# Chemistry at a Helical, Arginine-Bearing Surface: Variants of a Nanobody Against a TIGR02301 Family Protein

## The problem posed by the site

The target was a TIGR02301 family protein from *Devosia*, and the binder was a nanobody. The surface addressed is helical and chemically mixed. Met63, Ile67, Ala81 and Phe84 offer a greasy patch, Tyr46 and Tyr88 combine aromatic faces with polar hydroxyl groups, and Arg60 places a positive charge in their midst. A binder must therefore cover apolar surface without leaving the arginine unanswered.

Target sequence: MDAMARLFKAMIVMLTLGLSASPAMAIDPLYQREMERLAEIMGSLYFLQPLCKAGNTDWRAQMSDLISLDEPDEDRRQRLAGAFNGGYTAYARFHRACTPAAHEALTRLLAEAERTARDIHTRFAE

Starting nanobody sequence: QVQLQESGGGLVQAGGSLRLSCAASGSSEYIFQMGWYRQAPGKQREFVAISRDGTTEYAGSVKGRFTISRDNAKNTVYLQMNSLEPEDTAVYYCNVEAFLEDYWGQGTQVTVSA

This is the structural model for those sequences.
């Protein structure tokens, strides 16, 4: 978990270094949809990881770091917040214990988070 | 920014009761958790109770005497404190965990006299 979280952080840092900020209008960056999915996954992990006692990664802190690096405008920040909260409530509403299904979801979401972060980095590393 | 307004503290005799409340306002942020901590003179701040996702957790020293409840429509958390003991004397702090920030109240004094 810690190694994956550190790799995840490193990939996000590389993404922000490879992206130019647009000074003109409030146009979404090309990675906005992927970033919203990533925020949603982090929200789901923020609920599931403690429920299943599956590591020590603080996904809310990771989301905070992502926001600090991306420096979104207020509209984008609110959509990322909504995605994170939506990911959390999607599991919190119906899951009271770490069932096998919850554990499977946790595993799949960790893998998807890594792929999504890699896809964002790959699309904008040029 | 979330703003917290605490109320309900005061002076009470041992065996008495108090009800603390804490209302969160000022932002539409989703609130993950609301809770209470306390700090007695010369001691570290300690956990009292939390309410998260319809569940509650209590410090062992207050279990059975204190009850936390939450009104999500009002973003307000309550702490019903029964069978108060002098050892419960402390400043009680409301804590709110929202999207990216933890918020703390300014504290309310609870004093339990023998």
């Amino acid at each position: 978990m810690d190694a994956m979280a550190r790799l995840f952080k490193a990939m996000i840092v590389m993404l922000t270094l490879g992206l130019s900020a647009s000074p003109a209008m409030a146009i979404d960056p090309l990675y906005q949809r992927e970033m919203e999915r990533l925020a949603e996954i982090m929200g789901s992990l923020y609920f599931l990881q403690p429920l299943c006692k599956a590591g020590n990664t603080d996904w809310r802190a990771q989301m905070s770091d992502l926001i600090s690096l991306d420096e979104p405008d207020e509209d984008r920040r609110q959509r990322l917040a909504g995605a994170f909260n939506g990911g959390y409530t999607a599991y919190a509403r119906f899951h009271r214990a770490c069932t096998p299904a919850a554990h499977e979801a946790l595993t799949r979401l960790l893998a998807e988070a890594e792929r999504t972060a890699r896809d964002i980095h790959t699309r904008f590393a040029e | 920014q979330v703003q917290l307004q605490e109320s309900g503290g005061g002076l009470v005799q041992a065996g008495g009761s108090l009800r603390l409340s804490c209302a969160a306002s000022g932002s539409s942020e989703y609130i993950f958790q609301m809770g209470w901590y306390r700090q007695a003179p010369g001691k570290q701040r300690e956990f009292v109770a939390i309410s998260r996702d319809g569940t509650t957790e209590y410090a062992g020293s207050v279990k059975g005497r204190f009850t936390i409840s939450r009104d999500n429509a009002k973003n307000t958390v309550y702490l019903q404190m029964n069978s108060l003991e002098p050892e419960d004397t402390a400043v009680y702090y409301c804590n709110v965990e929202a999207f990216l920030e933890d918020y703390w109240g300014q504290g309310t004094q609870v004093t339990v006299s023998a």

Residues are numbered sequentially along each chain, so nanobody positions do not follow antibody numbering schemes. In the starting model, the first binding loop (CDR1) set Tyr30 against target Asn85 and Thr89, and Phe32 against Tyr46, Phe84 and Tyr88. In CDR2, Arg52 and Asp53 hydrogen-bonded to Tyr88. CDR3 supplied Phe99 and Leu100 to the greasy patch, while Glu97 and Asp102 faced Arg60. All structures and binding effects described here were calculated; none was measured at the bench. Each variant was built on the incumbent, the best design at that point.

## F99Y

The first mutation replaced Phe99, in CDR3, with tyrosine. The phenylalanine had packed against target Met63, Ala81 and Phe84, while its backbone hydrogen-bonded to Arg60. The variant was less likely to bind, by the model, and the starting design remained the incumbent. The nanobody's placement on the target was no longer predicted with confidence, so no new contacts could be read. A likely reason is that tyrosine's added hydroxyl suited these largely apolar neighbours poorly.

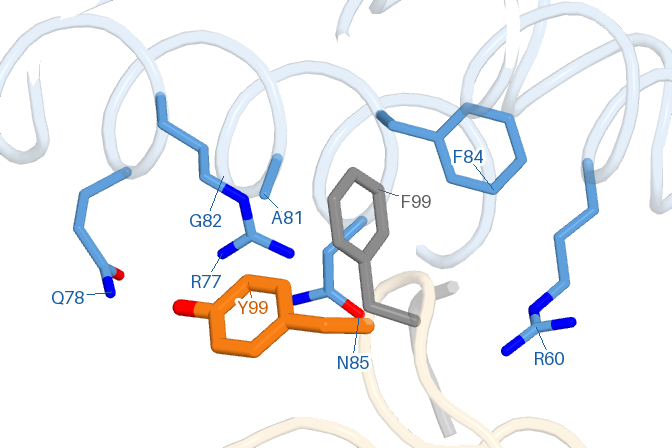
F99Y in close-up, with the old side chain in gray, the new one in orange and target residues, including Arg60, Ala81 and Phe84, in blue. The close-ups each come from a single predicted structure, whose polar contacts are dashed; a bond that most other predictions lack is treated as absent in the text.

## F32V + D102L

This variant changed two loops at once. Phe32 in CDR1 had packed on target Tyr46, Phe84 and Tyr88; Asp102 in CDR3 had formed a salt bridge with Arg60. Valine and leucine took their places. Predicted binding was far weaker, and the incumbent was unchanged. The model gave no dependable placement for either new residue. The pair removed both an aromatic ring and a negative charge, either of which may have mattered; the combination cannot say which.

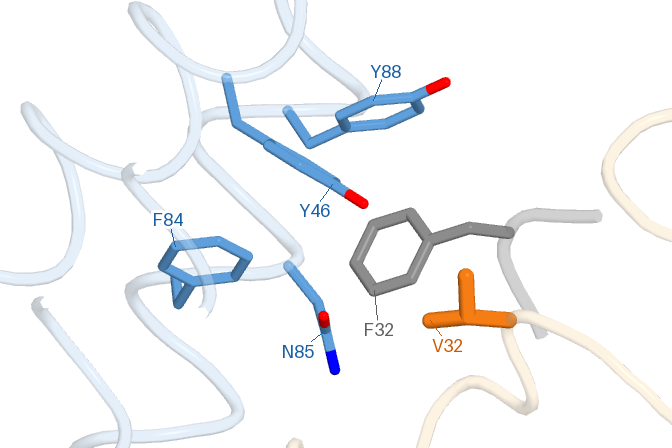
F32V in close-up, with target residues Tyr46, Phe84, Asn85 and Tyr88.

## E97L

Glu97, in CDR3, had hydrogen-bonded to target Tyr46 and packed on Arg60. Here leucine replaced it. The mutation was predicted to impair binding severely, and the starting design stayed in place. No reliable bound arrangement emerged. Leucine can neither hydrogen-bond through its side chain nor offer a negative charge to the arginine, which probably accounts for much of the predicted loss.

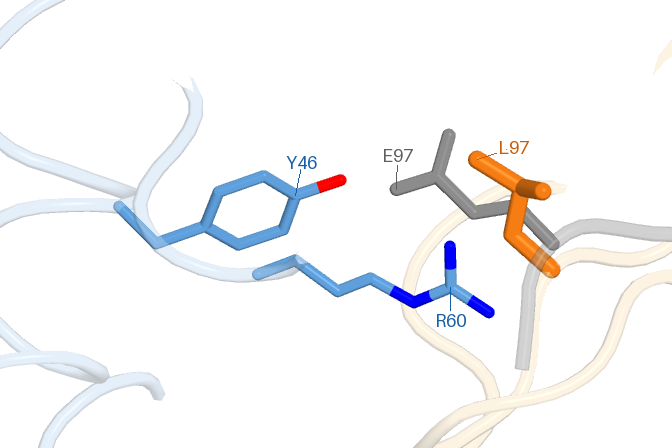
E97L in close-up, with target residues Tyr46 and Arg60.

## F99G + L100I

Two neighbouring CDR3 residues were changed together. Phe99 had covered target Met63, Ala81 and Phe84, and Leu100 had covered Met63, Ser64 and Ile67. With glycine and isoleucine in their place, predicted binding was essentially unchanged, and the incumbent was kept.

Gly99 retained the backbone hydrogen bond to Arg60. Ile100 gained one of its own and still packed on Ile67. Elsewhere, Glu29 hydrogen-bonded to Asn85, Phe32 reached Asn85, and Arg52 hydrogen-bonded to the backbone of Tyr46, whereas Tyr30 lost its packing on Asn85 and Ala98 its backbone bond to Arg60. These gains may have offset the lost apolar packing.

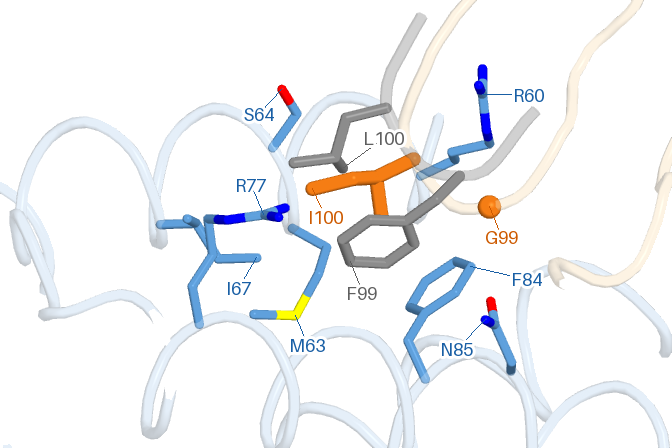
F99G and L100I in close-up, with target residues including Arg60, Met63, Ile67 and Phe84.

## F99L + E101Q

Position 99 was changed again, this time to leucine, alongside a glutamine at position 101. Phe99 made the apolar contacts already described; Glu101 touched target Arg60 only through a backbone hydrogen bond. A large predicted loss followed, and the incumbent stood. The binder's pose was too uncertain for contacts to be assigned. Glutamine lacks glutamate's negative charge, a plausible handicap near Arg60, but the share due to each mutation is unresolved.

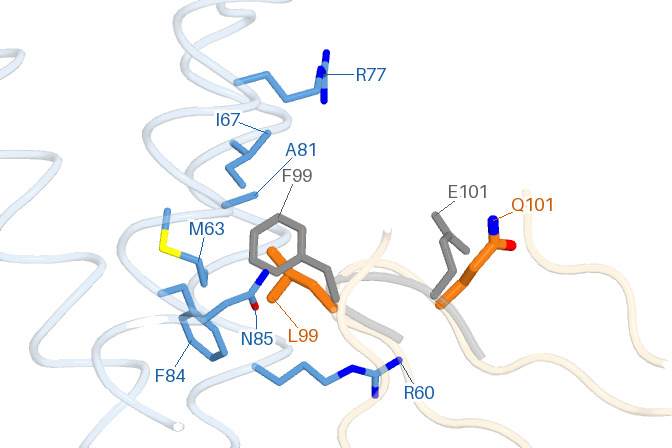
F99L and E101Q in close-up, with target residues including Arg60, Met63, Ala81 and Phe84.

## F32S + D53L

Phe32 had lain against target Tyr46, Phe84 and Tyr88, and Asp53 in CDR2 had both hydrogen-bonded to and packed on Tyr88. Serine and leucine were substituted. The pair was predicted to destabilize the complex strongly, leaving the starting design as the incumbent. Neither replacement had a trustworthy position. The two mutations in effect exchanged greasy for polar at one position and polar for greasy at the other, so both original interactions with Tyr88 were probably compromised.

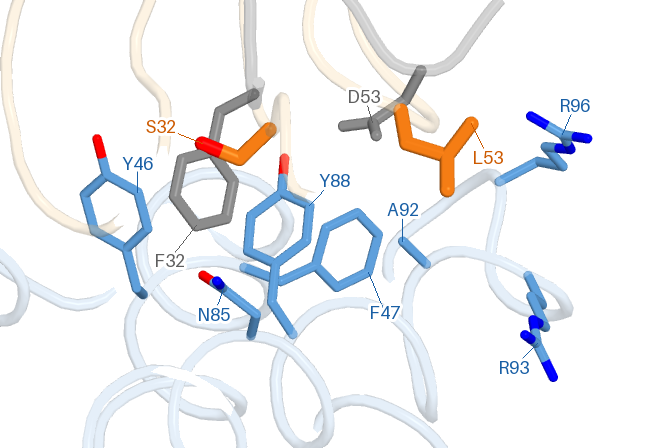
F32S and D53L in close-up, with target residues including Tyr46, Phe47, Asn85 and Tyr88.

## E101L

Here Glu101 alone was altered, to leucine. Its one listed contact was the backbone hydrogen bond to target Arg60. The model nonetheless put the variant far below the incumbent, which was retained, and the interface was not confidently resolved. Because a backbone contact does not itself require a glutamate side chain, the contacts do not fully explain the result. Loss of negative charge near the arginine is a reasonable inference.

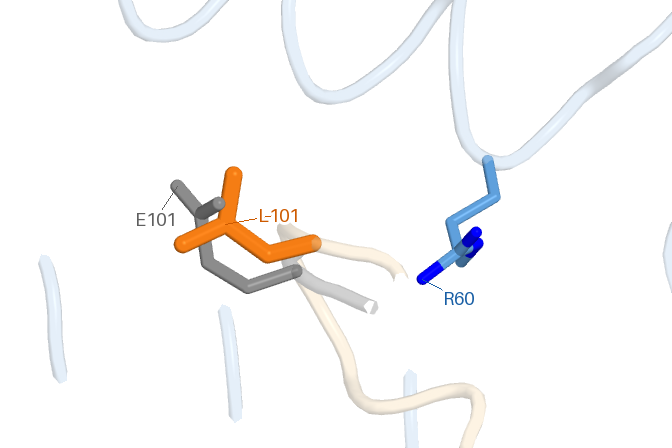
E101L in close-up, with target residue Arg60.

## Y30S + F32S

Both CDR1 aromatics became serine. Tyr30 had packed on target Asn85 and Thr89, and Phe32 on Tyr46, Phe84 and Tyr88. The double variant was much less likely to bind, by the model, so the incumbent did not change. Its docking was left undefined. Serine is small and polar and cannot replace the surface covered by an aromatic ring, though how the loss divides between the two positions is unknown.

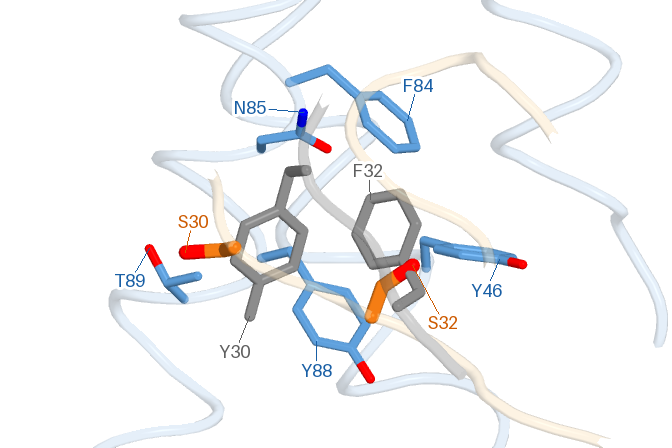
Y30S and F32S in close-up, with target residues including Tyr46, Phe84, Tyr88 and Thr89.

## Y30Q + L100M

Tyr30 was changed to glutamine and Leu100 to methionine. The tyrosine had rested on target Asn85 and Thr89, the leucine on Met63, Ser64 and Ile67. Predicted binding was weaker, and the starting design was carried forward. No new contacts could be assigned with confidence. Methionine keeps an apolar character, whereas glutamine loses the aromatic ring, so the CDR1 mutation is the more obvious suspect, though an untested one.

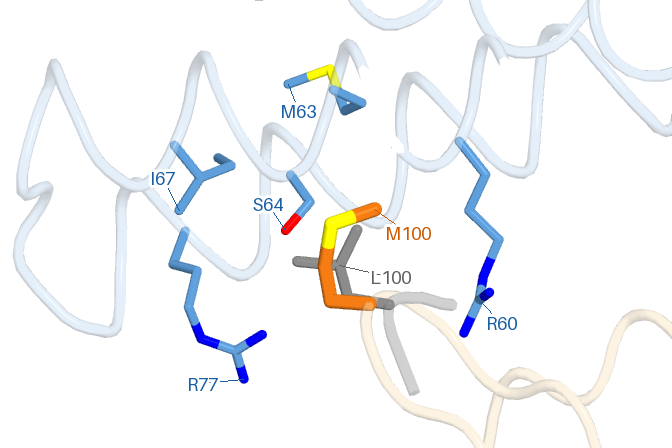
L100M in close-up, with target residues including Arg60, Met63, Ser64 and Ile67.

## A98I

Ala98, in CDR3, had met the target only through a backbone hydrogen bond to Arg60. Isoleucine replaced it. The mutation carried a large predicted loss and was not adopted. The model could not settle how this variant would sit. Isoleucine is considerably bulkier than alanine, and the extra size may have disturbed a tightly arranged loop.

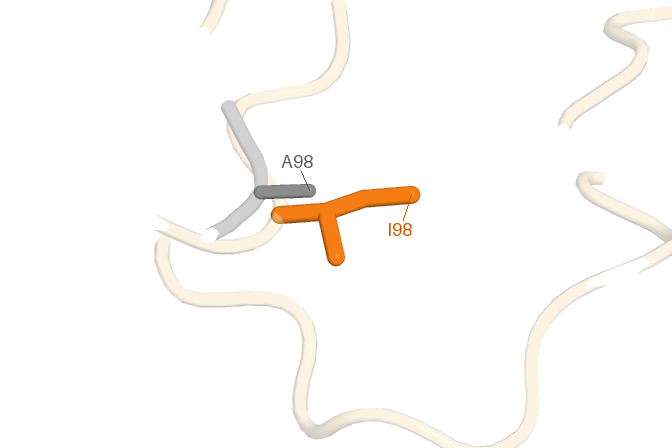
A98I laid onto the earlier design's pose, with no target residue close enough to be drawn.

## D102Y

Asp102 had formed a salt bridge with target Arg60, and this variant put tyrosine there. It was predicted to impair binding, and the incumbent was left as it was. The new side chain had no well-defined partner. Tyrosine is polar and aromatic but normally uncharged, so it could not restore the salt bridge, the likeliest cause of the decline.

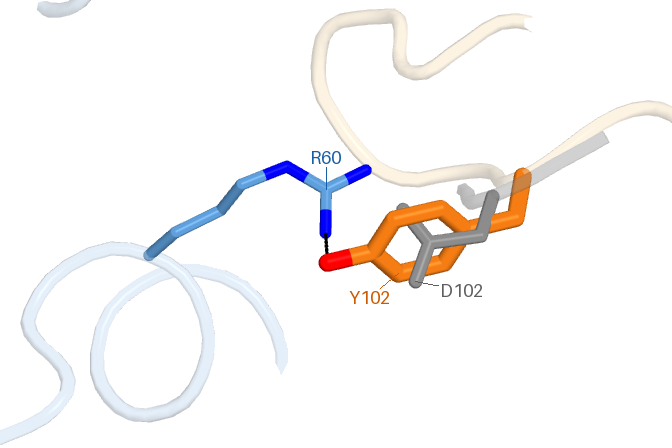
D102Y in close-up, with target residue Arg60.

## I31F

Ile31 lies in CDR1 between Tyr30 and Phe32 but had no steady contact with the target. Phenylalanine was introduced. The variant was predicted to improve binding and became the new incumbent. Phe31 made no steady target contact either, and the hydrogen bond from Arg52 to Tyr88 disappeared. The contacts therefore do not explain the gain; an indirect effect on the loop is possible but was not shown.

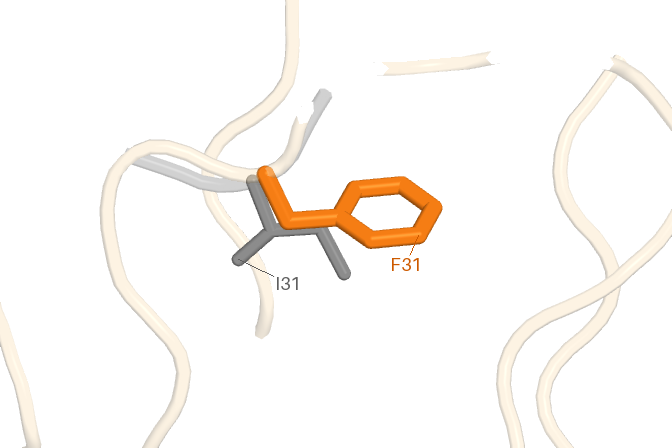
I31F in close-up, with no target residue close enough to be drawn.

## F99Y + L100A

On the Phe31 background, tyrosine was placed at position 99 and alanine at 100. These side chains had together covered target Met63, Ser64, Ile67, Ala81 and Phe84. Binding was predicted to be far weaker, and the Phe31 design remained the incumbent. The contacts of the new pair were indeterminate. Alanine offers much less apolar surface than leucine, which probably compounded the drawback of tyrosine.

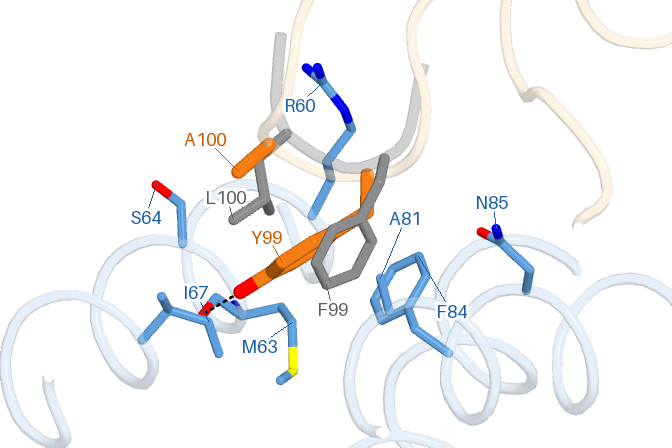
F99Y and L100A in close-up, with target residues including Met63, Ile67, Ala81 and Phe84.

## Q33N

Gln33, at the end of the CDR1 segment discussed here, made no steady target contact in the incumbent. Asparagine shortened the side chain while preserving its amide. The model predicted a severe loss, and the Phe31 design was retained. Nothing reliable could be said about where Asn33 pointed. Nor do the earlier contacts offer an explanation, since the original residue had none to lose.

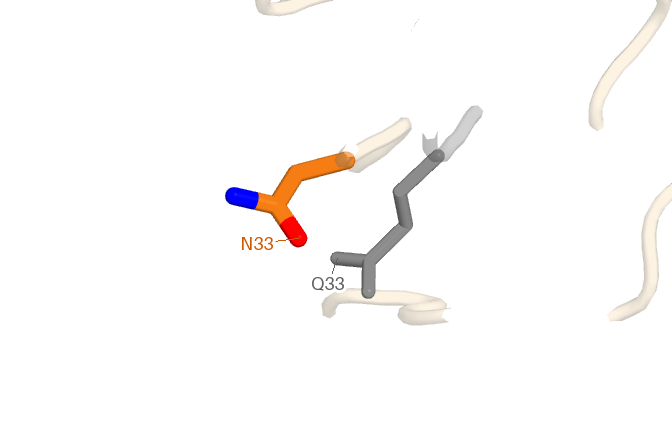
Q33N in close-up, with no target residue close enough to be drawn.

## F99P + E101R

Proline replaced Phe99, which had packed on target Met63, Ala81 and Phe84, and arginine replaced Glu101, whose backbone had hydrogen-bonded to Arg60. The complex was predicted to be strongly destabilized, so the incumbent persisted. The predicted pose was again unreliable. Arginine brought a positive charge near another positive charge, and repulsion is a likely contributor, although proline's effect was not separated from it.

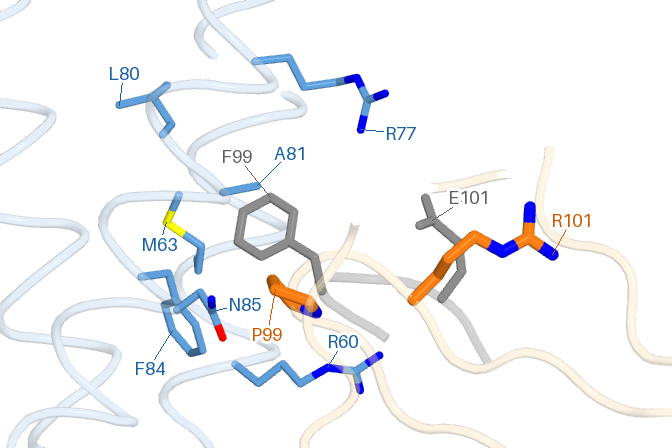
F99P and E101R in close-up, with target residues including Arg60, Met63, Ala81 and Phe84.

## E29D

Glu29, in CDR1, had no steady contact with the target in the incumbent. Aspartate kept the negative charge on a shorter side chain. Predicted binding was stronger, and the design carrying Asp29 and Phe31 became the incumbent. Asp29 now hydrogen-bonded to target Asn85, a polar match that may explain the gain.

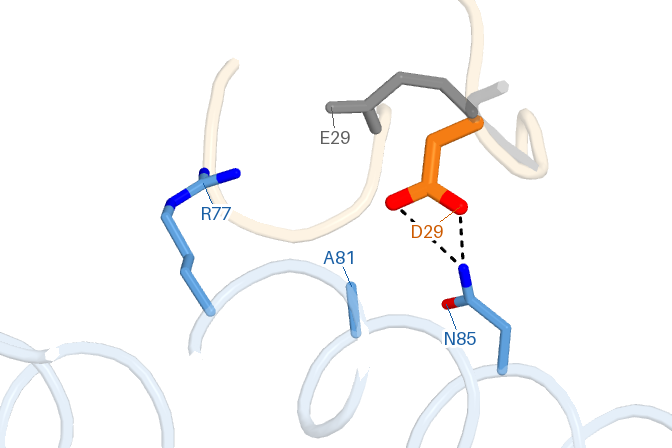
E29D in close-up, with target residues Arg77, Ala81 and Asn85.

## Q33N + F99G

This variant joined a CDR1 mutation to one in CDR3. In the incumbent, Gln33 still lacked a steady contact, while Phe99 packed on target Met63, Arg77, Ala81 and Phe84 and hydrogen-bonded to Arg60 through its backbone. Together, asparagine and glycine gave a further predicted gain, and the pair was carried forward.

Asn33 hydrogen-bonded to Tyr46, and Gly99 kept the backbone bond to Arg60. Phe32 gained packing on Asn85, Arg52 on Pro50 and Glu97 on Tyr46. In exchange, Asp53 lost its packing on Tyr88, Ala98 its backbone bond to Arg60, and Leu100 its packing on Ser64. The new polar contact with Tyr46 may have helped, but the gain belongs to the pair: neither mutation was tested alone on this background.

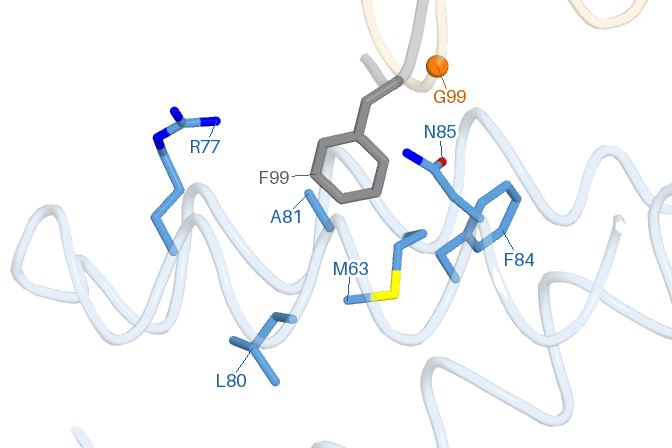
F99G in close-up, with target residues including Met63, Arg77, Ala81 and Phe84.

## The final design

The best design overall was this last incumbent, carrying E29D + I31F + Q33N + F99G. It was predicted to bind far more strongly than the starting nanobody, with a confidently modelled interface.

Final nanobody sequence: QVQLQESGGGLVQAGGSLRLSCAASGSSDYFFNMGWYRQAPGKQREFVAISRDGTTEYAGSVKGRFTISRDNAKNTVYLQMNSLEPEDTAVYYCNVEAGLEDYWGQGTQVTVSA

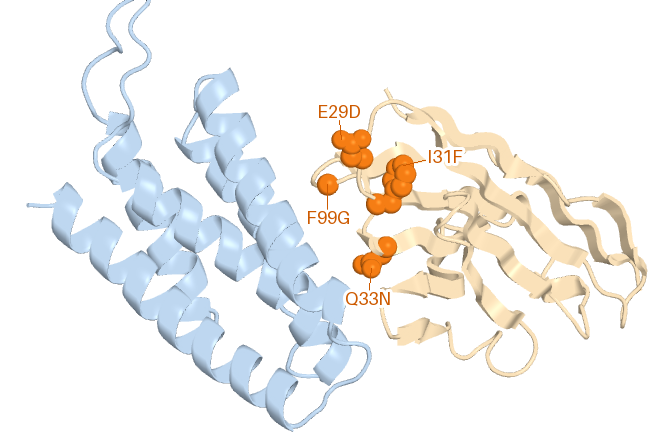
The whole final complex, with the target in pale blue, the binder in pale orange and the side chains that differ from the start as orange spheres.

## What this target wants from a binder

The predictions favor an aromatic residue at position 32, where Phe32 lies among target Tyr46, Phe84, Asn85 and Tyr88. Valine and serine accompanied large predicted losses there, though always alongside a second mutation. Tyr30 also seems worth keeping, with the same reservation.

Around Arg60, they favor negative charge. Replacing Glu97, Glu101 or Asp102 singly with an uncharged residue was predicted to be harmful each time. Glu97 and Asp102 form salt bridges with Arg60 in the final model; Glu101 makes only a backbone contact, so the role of its charge is less certain. Ala98 is best left small, on the evidence of one bulky replacement.

The greasy patch appears to need apolar cover, but not necessarily from position 99. In the final model, Leu100 packs on Met63, Ala81 and Phe84, while Gly99 contributes only its backbone. Glycine was tolerated or favored there in two combinations, whereas tyrosine alone was disfavored. Leucine or a similarly apolar residue is the cautious choice at 100; alanine fared badly, but only together with tyrosine at 99.

Two lessons depend on context. Asn33 was predicted to be damaging alone on the Phe31 background, yet it was part of a gain once Asp29 and Gly99 were also present, so it should not be transferred in isolation. Asp29 improved the prediction when introduced, although its bond to Asn85 is not among the final model's listed contacts, and Phe31 helped without a visible reason. Such positions deserve testing beside their neighbours, with the aromatic and acidic anchors left intact.